Side-chain swaps in a minibinder against a bacterial polyketide cyclase

Target, a polyketide cyclase or possibly one domain of it: MIPAPPRFRFHGEWLLERPRHDVHAQLVDLEHYPDWWPEVRAVASLGPDDARVLISSRLPWTLDLVLHAVSRELECLETTLSGDLDGVVRWRLEEAGEGTRLLFEQEVEVTGRLLGLASYAARPVLVWNHDRMVASAVARLRSAPWR

Starting binder, 72 residues: SKAEEMKRILEQLPASIEALAKANEGGDPLLTEVIDLLKRIVHAVAPEFPDLDVKQEGNKFTAELTEAARNR

The predicted pose of the binder on its target:
């Protein structure tokens, strides 16, 4: 019997001292993610709402994903993922004084058999690695001046 | 500590590698690839935790706090 694909849910919340429109502008600009988000290795546009994205971390593989923009609202950026992972990523942005409360939600399944089986055995390491990648992005959102 | 938490996590992963290797004495190619990938994960992650001493002998890994970490 083949086990069901492993599913991951992630949440996060941060306070940033940048105005919401600045944080939104950086997050909505998927094409330039490789310029500031180290784990995002490459982005290629496939159309107005679609991009192919390669993600690499300390772990010994590169994730190959197609991202589809569902919402670009100031309050909520929602993107679906397909490819090596299937799922959804959502950033919610709330004003917090002159800064931004940033909320992160992600729900994904691992689609391939090799990574899927490895993910069952290595789940805590994969969670650790994911949290590290998101923290890396947030650090760059918190402190980076405009490029 | 973060090193103690990762030690616990890495100990579970090596135990899984050992169990999978024993289960894969028939040489299933997919399980062989999974085992190899898990070994690569251990080696990729270990340098991020200099307070852990991670050692490999075949399919067996151990993770122990370094002497410096234990003496803090």
């Amino acid at each position: 019997m083949i086990p069901a694909p492993p599913r991951f849910r992630f949440h996060g919340e941060w306070l940033l001292e940048r105005p919401r429109h600045d944080v939104h502008a950086q997050l909505v600009d998927l094409e330039h993610y490789p310029d500031w988000w180290p784990e995002v290795r490459a982005v290629a546009s496939l159309g107005p709402d679609d991009a192919r994205v390669l993600i690499s971390s300390r772990l010994p593989w590169t994730l190959d994903l197609v991202l589809h923009a569902v919402s670009r609202e100031l309050e909520c950026l929602e993107t679906t993922l397909s490819g090596d992972l299937d799922g959804v990523v959502r950033w919610r942005l709330e004003e917090a004084g002159e800064g931004t409360r940033l909320l992160f939600e992600q729900e994904v399944e691992v689609t391939g058999r090799l990574l899927g089986l490895a993910s069952y055995a290595a789940r805590p390491v994969l969670v650790w690695n994911h949290d590290r990648m998101v923290a890396s992005a947030v650090a760059r959102l918190r402190s980076a001046p405009w490029r | 500590s973060k090193a103690e938490e990762m030690k616990r996590i890495l100990e579970q992963l090596p135990a899984s590698i050992e169990a999978l290797a024993k289960a894969n004495e028939g040489g299933d190619p997919l399980l062989t690839e999974v085992i190899d990938l898990l070994k690569r994960i251990v080696h990729a992650v270990a340098p991020e935790f200099p307070d852990l001493d991670v050692k490999q002998e075949g399919n067996k890994f151990t993770a122990e706090l370094t002497e410096a970490a234990r003496n803090r």

The target site combines a loop (R58, L59, P60, W61) with a largely nonpolar helical surface between R113 and R132. The binder's first helix meets it through M6, I9 and L13. Its second contributes L30, V34, L37, L38, R40, I41, V45 and E48, followed by F49 in a loop.

All structures and binding outcomes here are computed, and none has been measured. Each mutant is made from and compared with the current lead, initially the starting binder. Swaps always name binder residues.

1. Q: Does M6->R + A44->E weaken or strengthen association with the target? A: It greatly weakens it, by prediction. M6 lies against target W128, while A44 grazes target R58 and P60. Both swaps add charge at the interface, but the mutant cannot be placed reliably, and neither can be singled out.

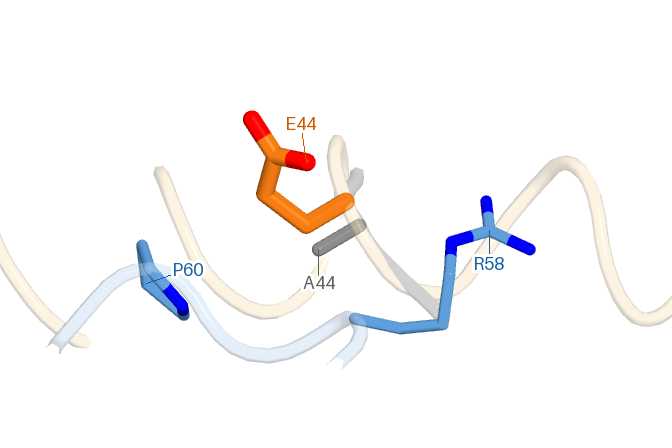
A44->E near target R58 and P60, with the old side chain gray, the new one orange and target residues blue. Dashes in these pictures mark polar contacts in a single prediction; a bond that most other predictions lack is treated as absent in the text.

2. Q: Does L37->F make a better binder? A: No, a worse one is predicted. In the second helix, L37 nestles among target W61, L114 and A118. Phenylalanine keeps these and reaches L115. Binder L13 gains target A121, but L30 loses target L114. The rigid ring may fit less well despite its longer reach.

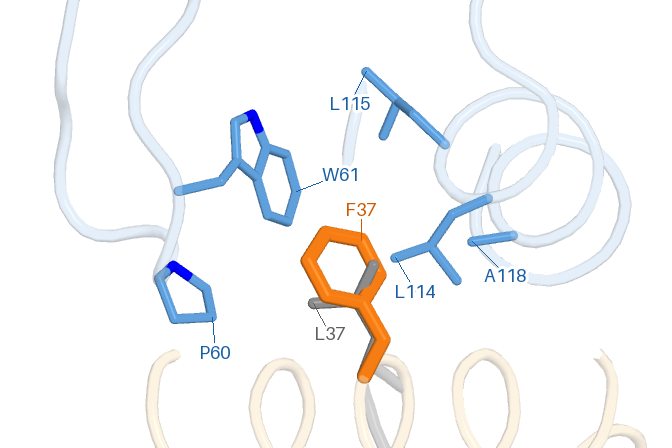
L37->F with target P60, W61, L114, L115 and A118.

3. Q: Does I41->L bring stronger binding than the current lead's? A: No, modelled binding weakens. I41 spans target P60, W61 and V125, and the leucine version yields no trustworthy complex. The two side chains are equal in size, so isoleucine's branching close to the backbone probably matters.

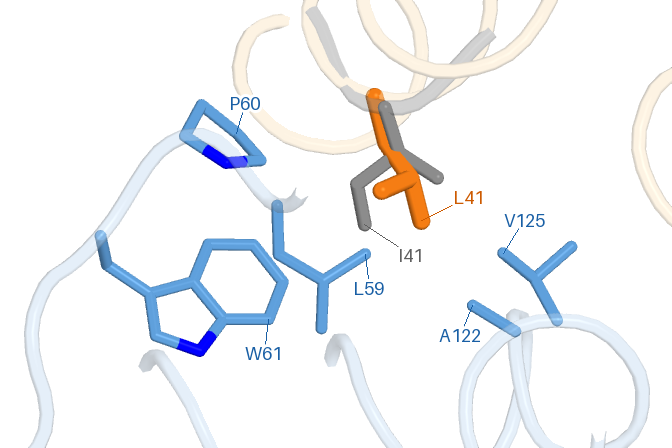
I41->L with target L59, P60, W61, A122 and V125.

4. Q: Is L37->K worth making? A: Probably not; binding is predicted to fall sharply. No dependable binding arrangement emerges. Lysine would bring a charge among target W61, L114 and A118, where burying it without a partner is likely costly.

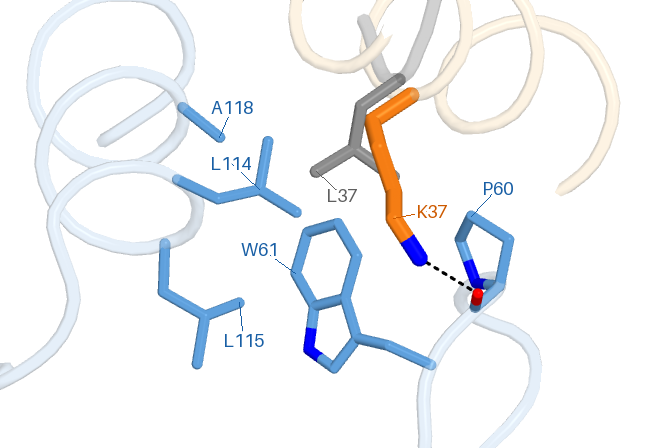
L37->K with target P60, W61, L114, L115 and A118.

5. Q: Is L37->K + E48->A a stronger binder than the current lead? A: No, far weaker in the prediction, with its placement uncertain. Alanine cannot make E48's salt bridges to target R58 and R132. However, L37->K is already very damaging alone, so this says little about position 48.

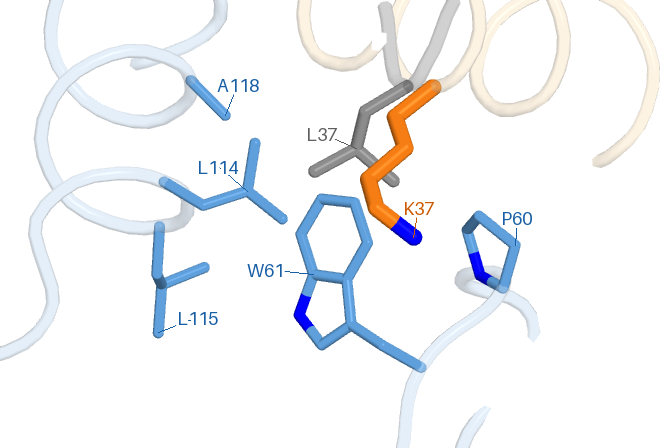
L37->K, from the double mutant, with target P60, W61, L114, L115 and A118.

6. Q: How would L37->I + A44->P change the interaction? A: It is expected to weaken it greatly. Isoleucine reshapes the side chain facing target W61, L114 and A118, and proline may distort the second helix near the target loop. Either could be responsible, and there is no reliable complex to inspect.

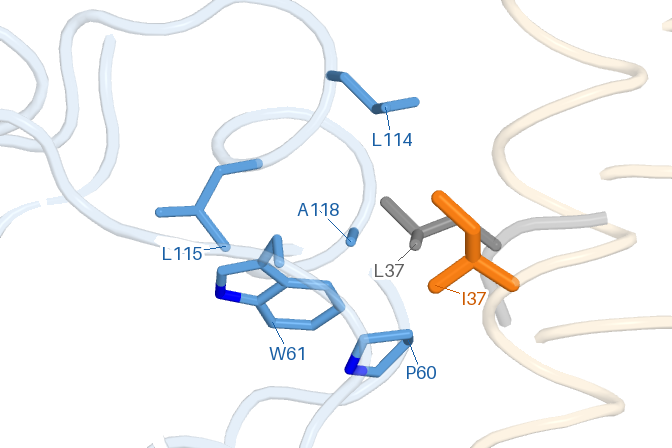
L37->I with target P60, W61, L114, L115 and A118.

7. Q: Does S16->N + E48->M weaken or strengthen association? A: It strengthens it in the model, and this becomes the current lead. In the first helix, S16 only brushes target A121, whereas asparagine rests against it and hydrogen-bonds to its backbone. M48 gives up the salt bridges but lies along target R58, W128 and R132. Binder I41 loses target V125. This mutant alone cannot apportion the gain.

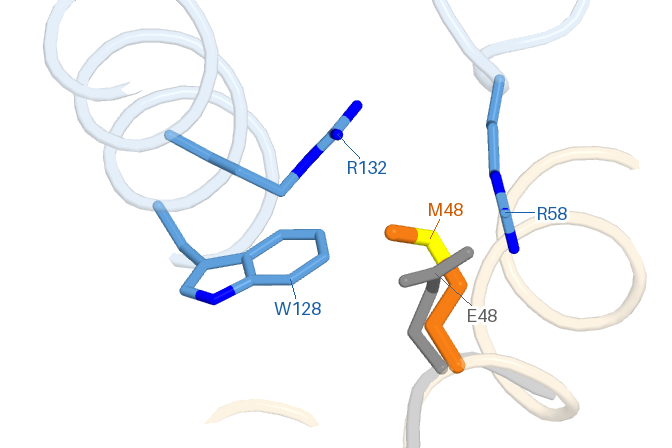
E48->M with target R58, W128 and R132.

8. Q: Does N16->S make a better binder? A: No, it is predicted to be about the same, so N16 stays. The hydrogen bond to target A121 disappears, while binder L13 gains target A121 and V34 gains target A118. The bond appears dispensable, which suggests that M48 supplied much of the preceding gain.

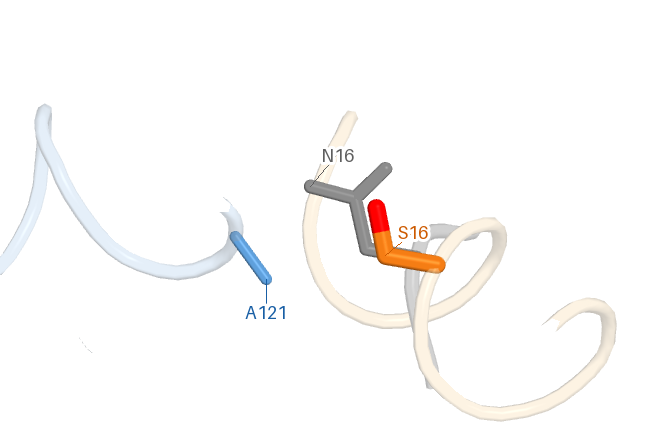
N16->S beside target A121.

9. Q: Does L20->H + E33->P bring stronger binding? A: No, computed binding weakens greatly. Position 20 skims target A121 before and after, while P33 sits closer against target L114 than glutamate does. Proline may disturb the second helix, or histidine may replace a leucine that supports the fold; their effects are not separated.

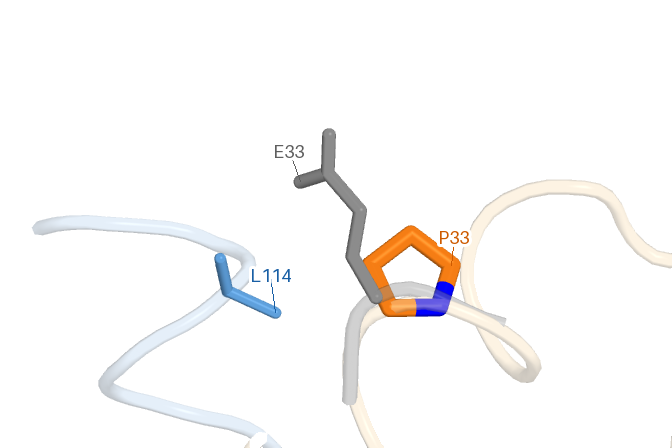
E33->P beside target L114.

10. Q: Is P47->A + M48->E worth making? A: Probably, yes. A gain is predicted, making this the current lead. E48 regains its salt bridges to target R58 and R132, though it leaves W128. Binder V34 gains target A118 and I41 regains target V125, while V45 loses target W128 and R40 loses a hydrogen bond to target P60's backbone. Position 47 has no steady target contact either way. Alanine may steady the helix and so position glutamate better, but neither swap is isolated.

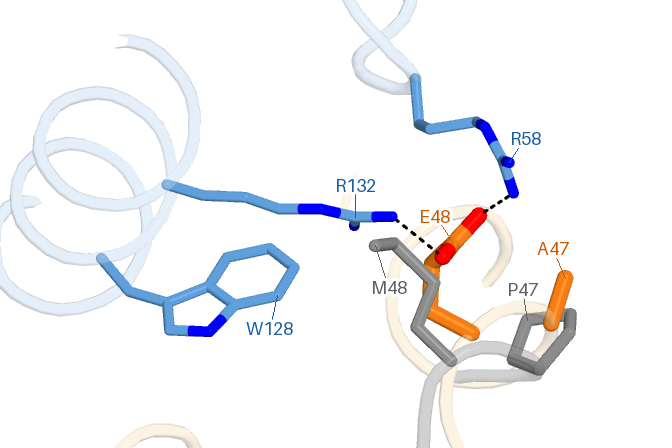
P47->A + M48->E with target R58, W128 and R132.

11. Q: Is P14->F a stronger binder than the current lead? A: Yes, stronger by prediction, and it becomes the current lead. Neither residue makes lasting contact with the target, and the only contact change is that binder I9 loses target W128, so contacts do not explain the gain. Replacing proline may stabilize the first helix.

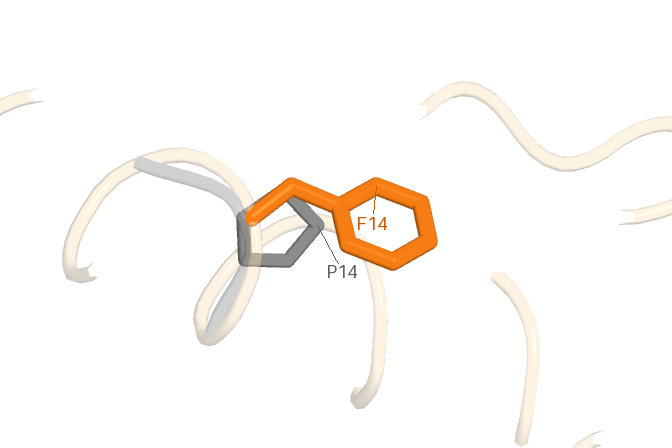
P14->F, with no target residue close enough to draw.

12. Q: How would E33->S + R40->K change the interaction? A: It likely wouldn't change it in the model, and the pair is not kept. Serine grazes target L114 as glutamate does, and lysine takes over arginine's contact with target P60. A small polar residue at 33 and another long, basic one at 40 seem acceptable together.

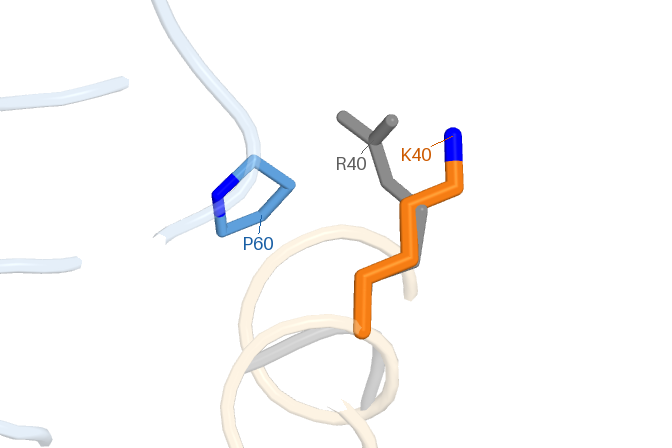
R40->K beside target P60.

13. Q: Does N16->W weaken or strengthen association? A: It is predicted to do neither, so N16 remains. Tryptophan rests on target A121 without the backbone hydrogen bond, and binder L13 also reaches A121. With serine tolerated too, position 16 appears to have room for very different side chains.

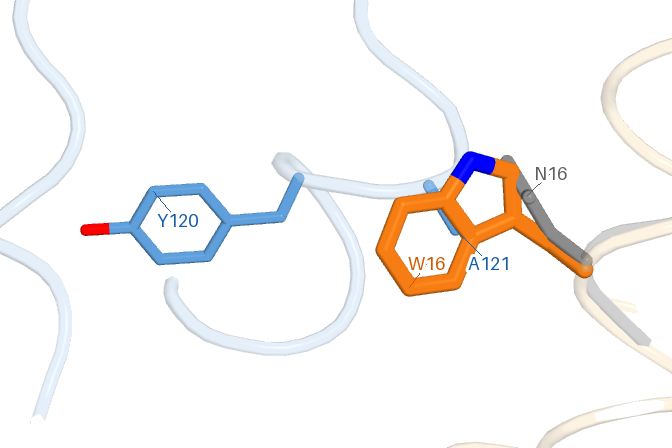
N16->W with target Y120 and A121.

14. Q: Does L13->R + L20->R make a better binder? A: No, a much worse one is predicted. L13 lies against target A122, whereas R13 meets target P124 and hydrogen-bonds to the backbone of A121, which R20 also contacts. Binder N16 loses its own bond there, and I9 loses target V125. The new contacts probably cannot repay putting charges in place of leucines along this nonpolar surface.

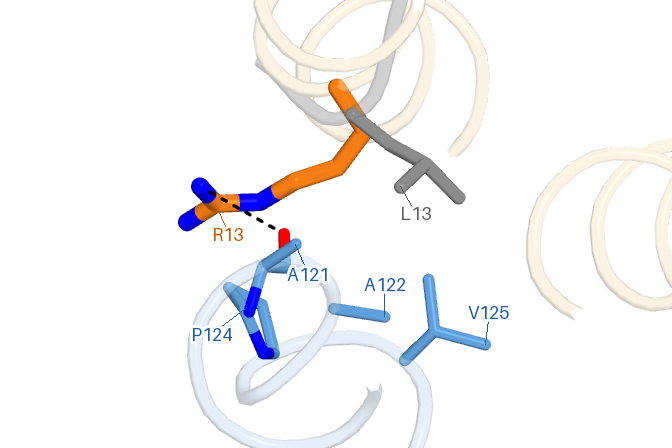
L13->R with target A121, A122, P124 and V125.

15. Q: Does E33->M + L37->S bring stronger binding? A: No, predicted binding drops steeply. M33 and binder L30 gain contact with target L114, but S37 only grazes target W61 and L114 and no longer reaches A118. Serine plausibly leaves a hollow in the interface, although methionine may share the blame.

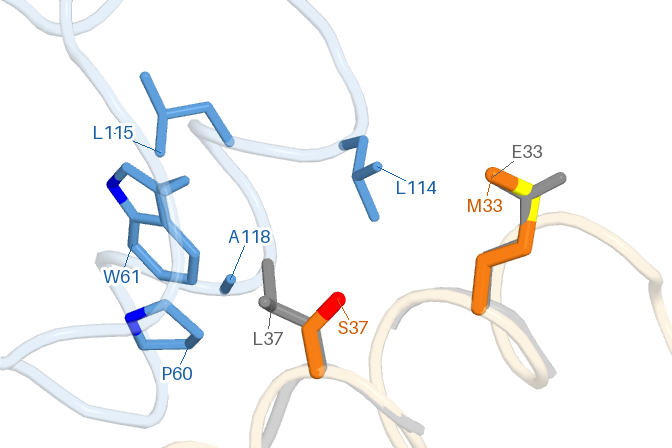
E33->M + L37->S with target P60, W61, L114, L115 and A118.

16. Q: Is M6->E + E33->Y worth making? A: Probably not; a large loss is predicted. E6 lets go of target W128. Y33 settles against target L114, which binder V34 and L37 both lose, and I41 loses target V125. Binder I9, Q12 and L13 gain target W128, P124 and V125 respectively. The pair appears to shift the binder at the second helix's expense.

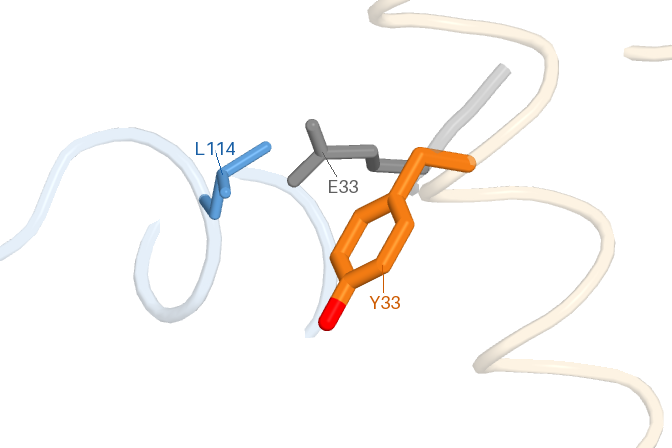
E33->Y beside target L114.

17. Q: Is L37->I + A44->M a stronger binder than the current lead? A: No, far weaker as modelled. I37 keeps target W61 and L114 but misses A118. A44 touches target L59, and methionine adds P60. Binder L30 and E33 gain target L114, and I41 gains target L59. Both mutants containing I37 fare badly, which suggests a poor shape, but both also alter position 44.

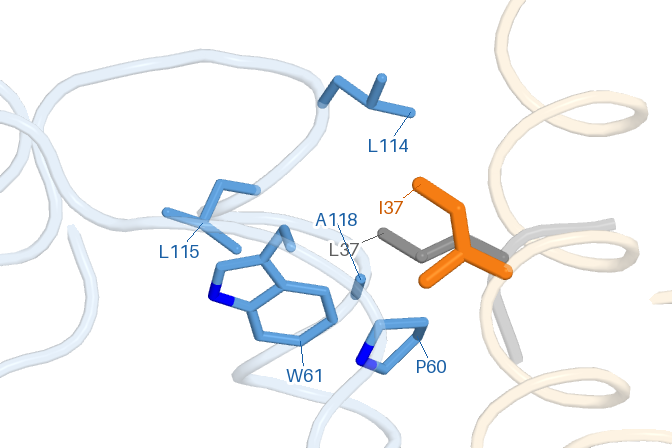
L37->I, from the mutant with A44->M, with target P60, W61, L114, L115 and A118.

18. Q: How would E33->F change the interaction? A: It would greatly weaken it, according to the prediction. Where glutamate only skims target L114, phenylalanine presses against it. Binder L37 loses target L114 and A118, and L30 trades target L117 for L114. This single swap suggests that a ring at 33 displaces more valuable contacts, as tyrosine may also do.

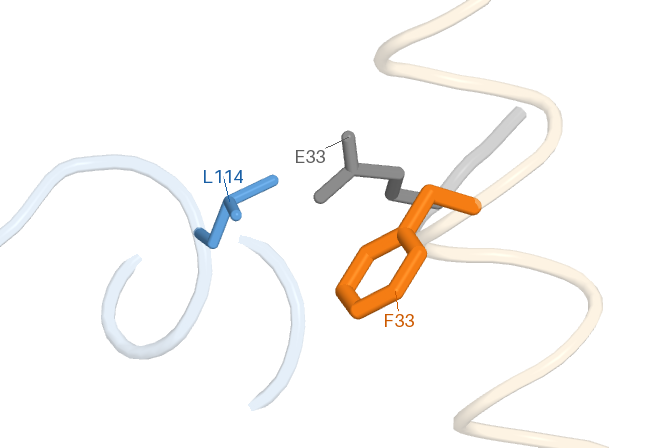
E33->F beside target L114.

19. Q: Does M6->Y + V34->W weaken or strengthen association? A: It weakens predicted binding greatly, and no credible complex forms. M6 lies against target W128, and V34 fits among target L114, L117 and A118. Tryptophan may be too large for valine's space, but tyrosine's effect cannot be separated from it.

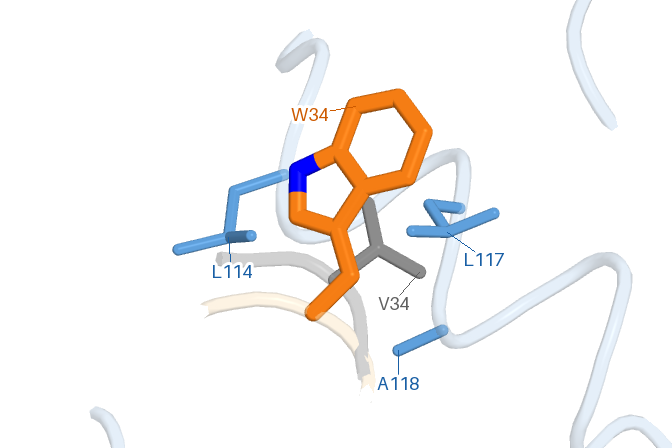
V34->W with target L114, L117 and A118.

The best design is mutant 11, carrying P14->F + S16->N + P47->A. It is predicted to bind far better than the starting binder, with a confidently modelled interface.

Final sequence: SKAEEMKRILEQLFANIEALAKANEGGDPLLTEVIDLLKRIVHAVAAEFPDLDVKQEGNKFTAELTEAARNR

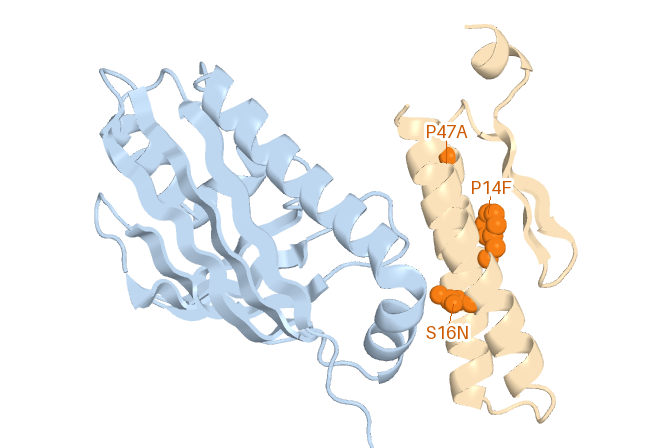
The final complex, with the target pale blue, the binder pale orange and side chains that differ from the start as orange spheres.

For this target, the predictions favor a closely fitted aliphatic face on the binder's second helix. The clearest preferences are leucine at 37, against target W61, L114 and A118, and isoleucine at 41, against target P60, W61 and V125. Binder L30, V34 and L38 extend this face along the target's helical surface, and a small A44 meets target L59. Binder M6, I9, L13 and F49 cover target A122, P124, V125 and W128. Keeping these supporting residues is prudent, though they are changed only in pairs or not at all.

At the edges, E48 pairs with target R58 and R132, although methionine also serves there. Position 16 accepts small or large side chains, and 40 appears to take arginine or lysine. The predictions also favor replacing the helical prolines at 14 and, less certainly, 47, even though neither steadily touches the target.

They argue against charge or a ring at 37, leucine at 41 and bulky nonpolar residues at 33, which is best left polar. Evidence from paired swaps also cautions against new helical prolines and charges at 6, 13 or 20. An added contact is a poor bargain when it displaces those that carry the interface.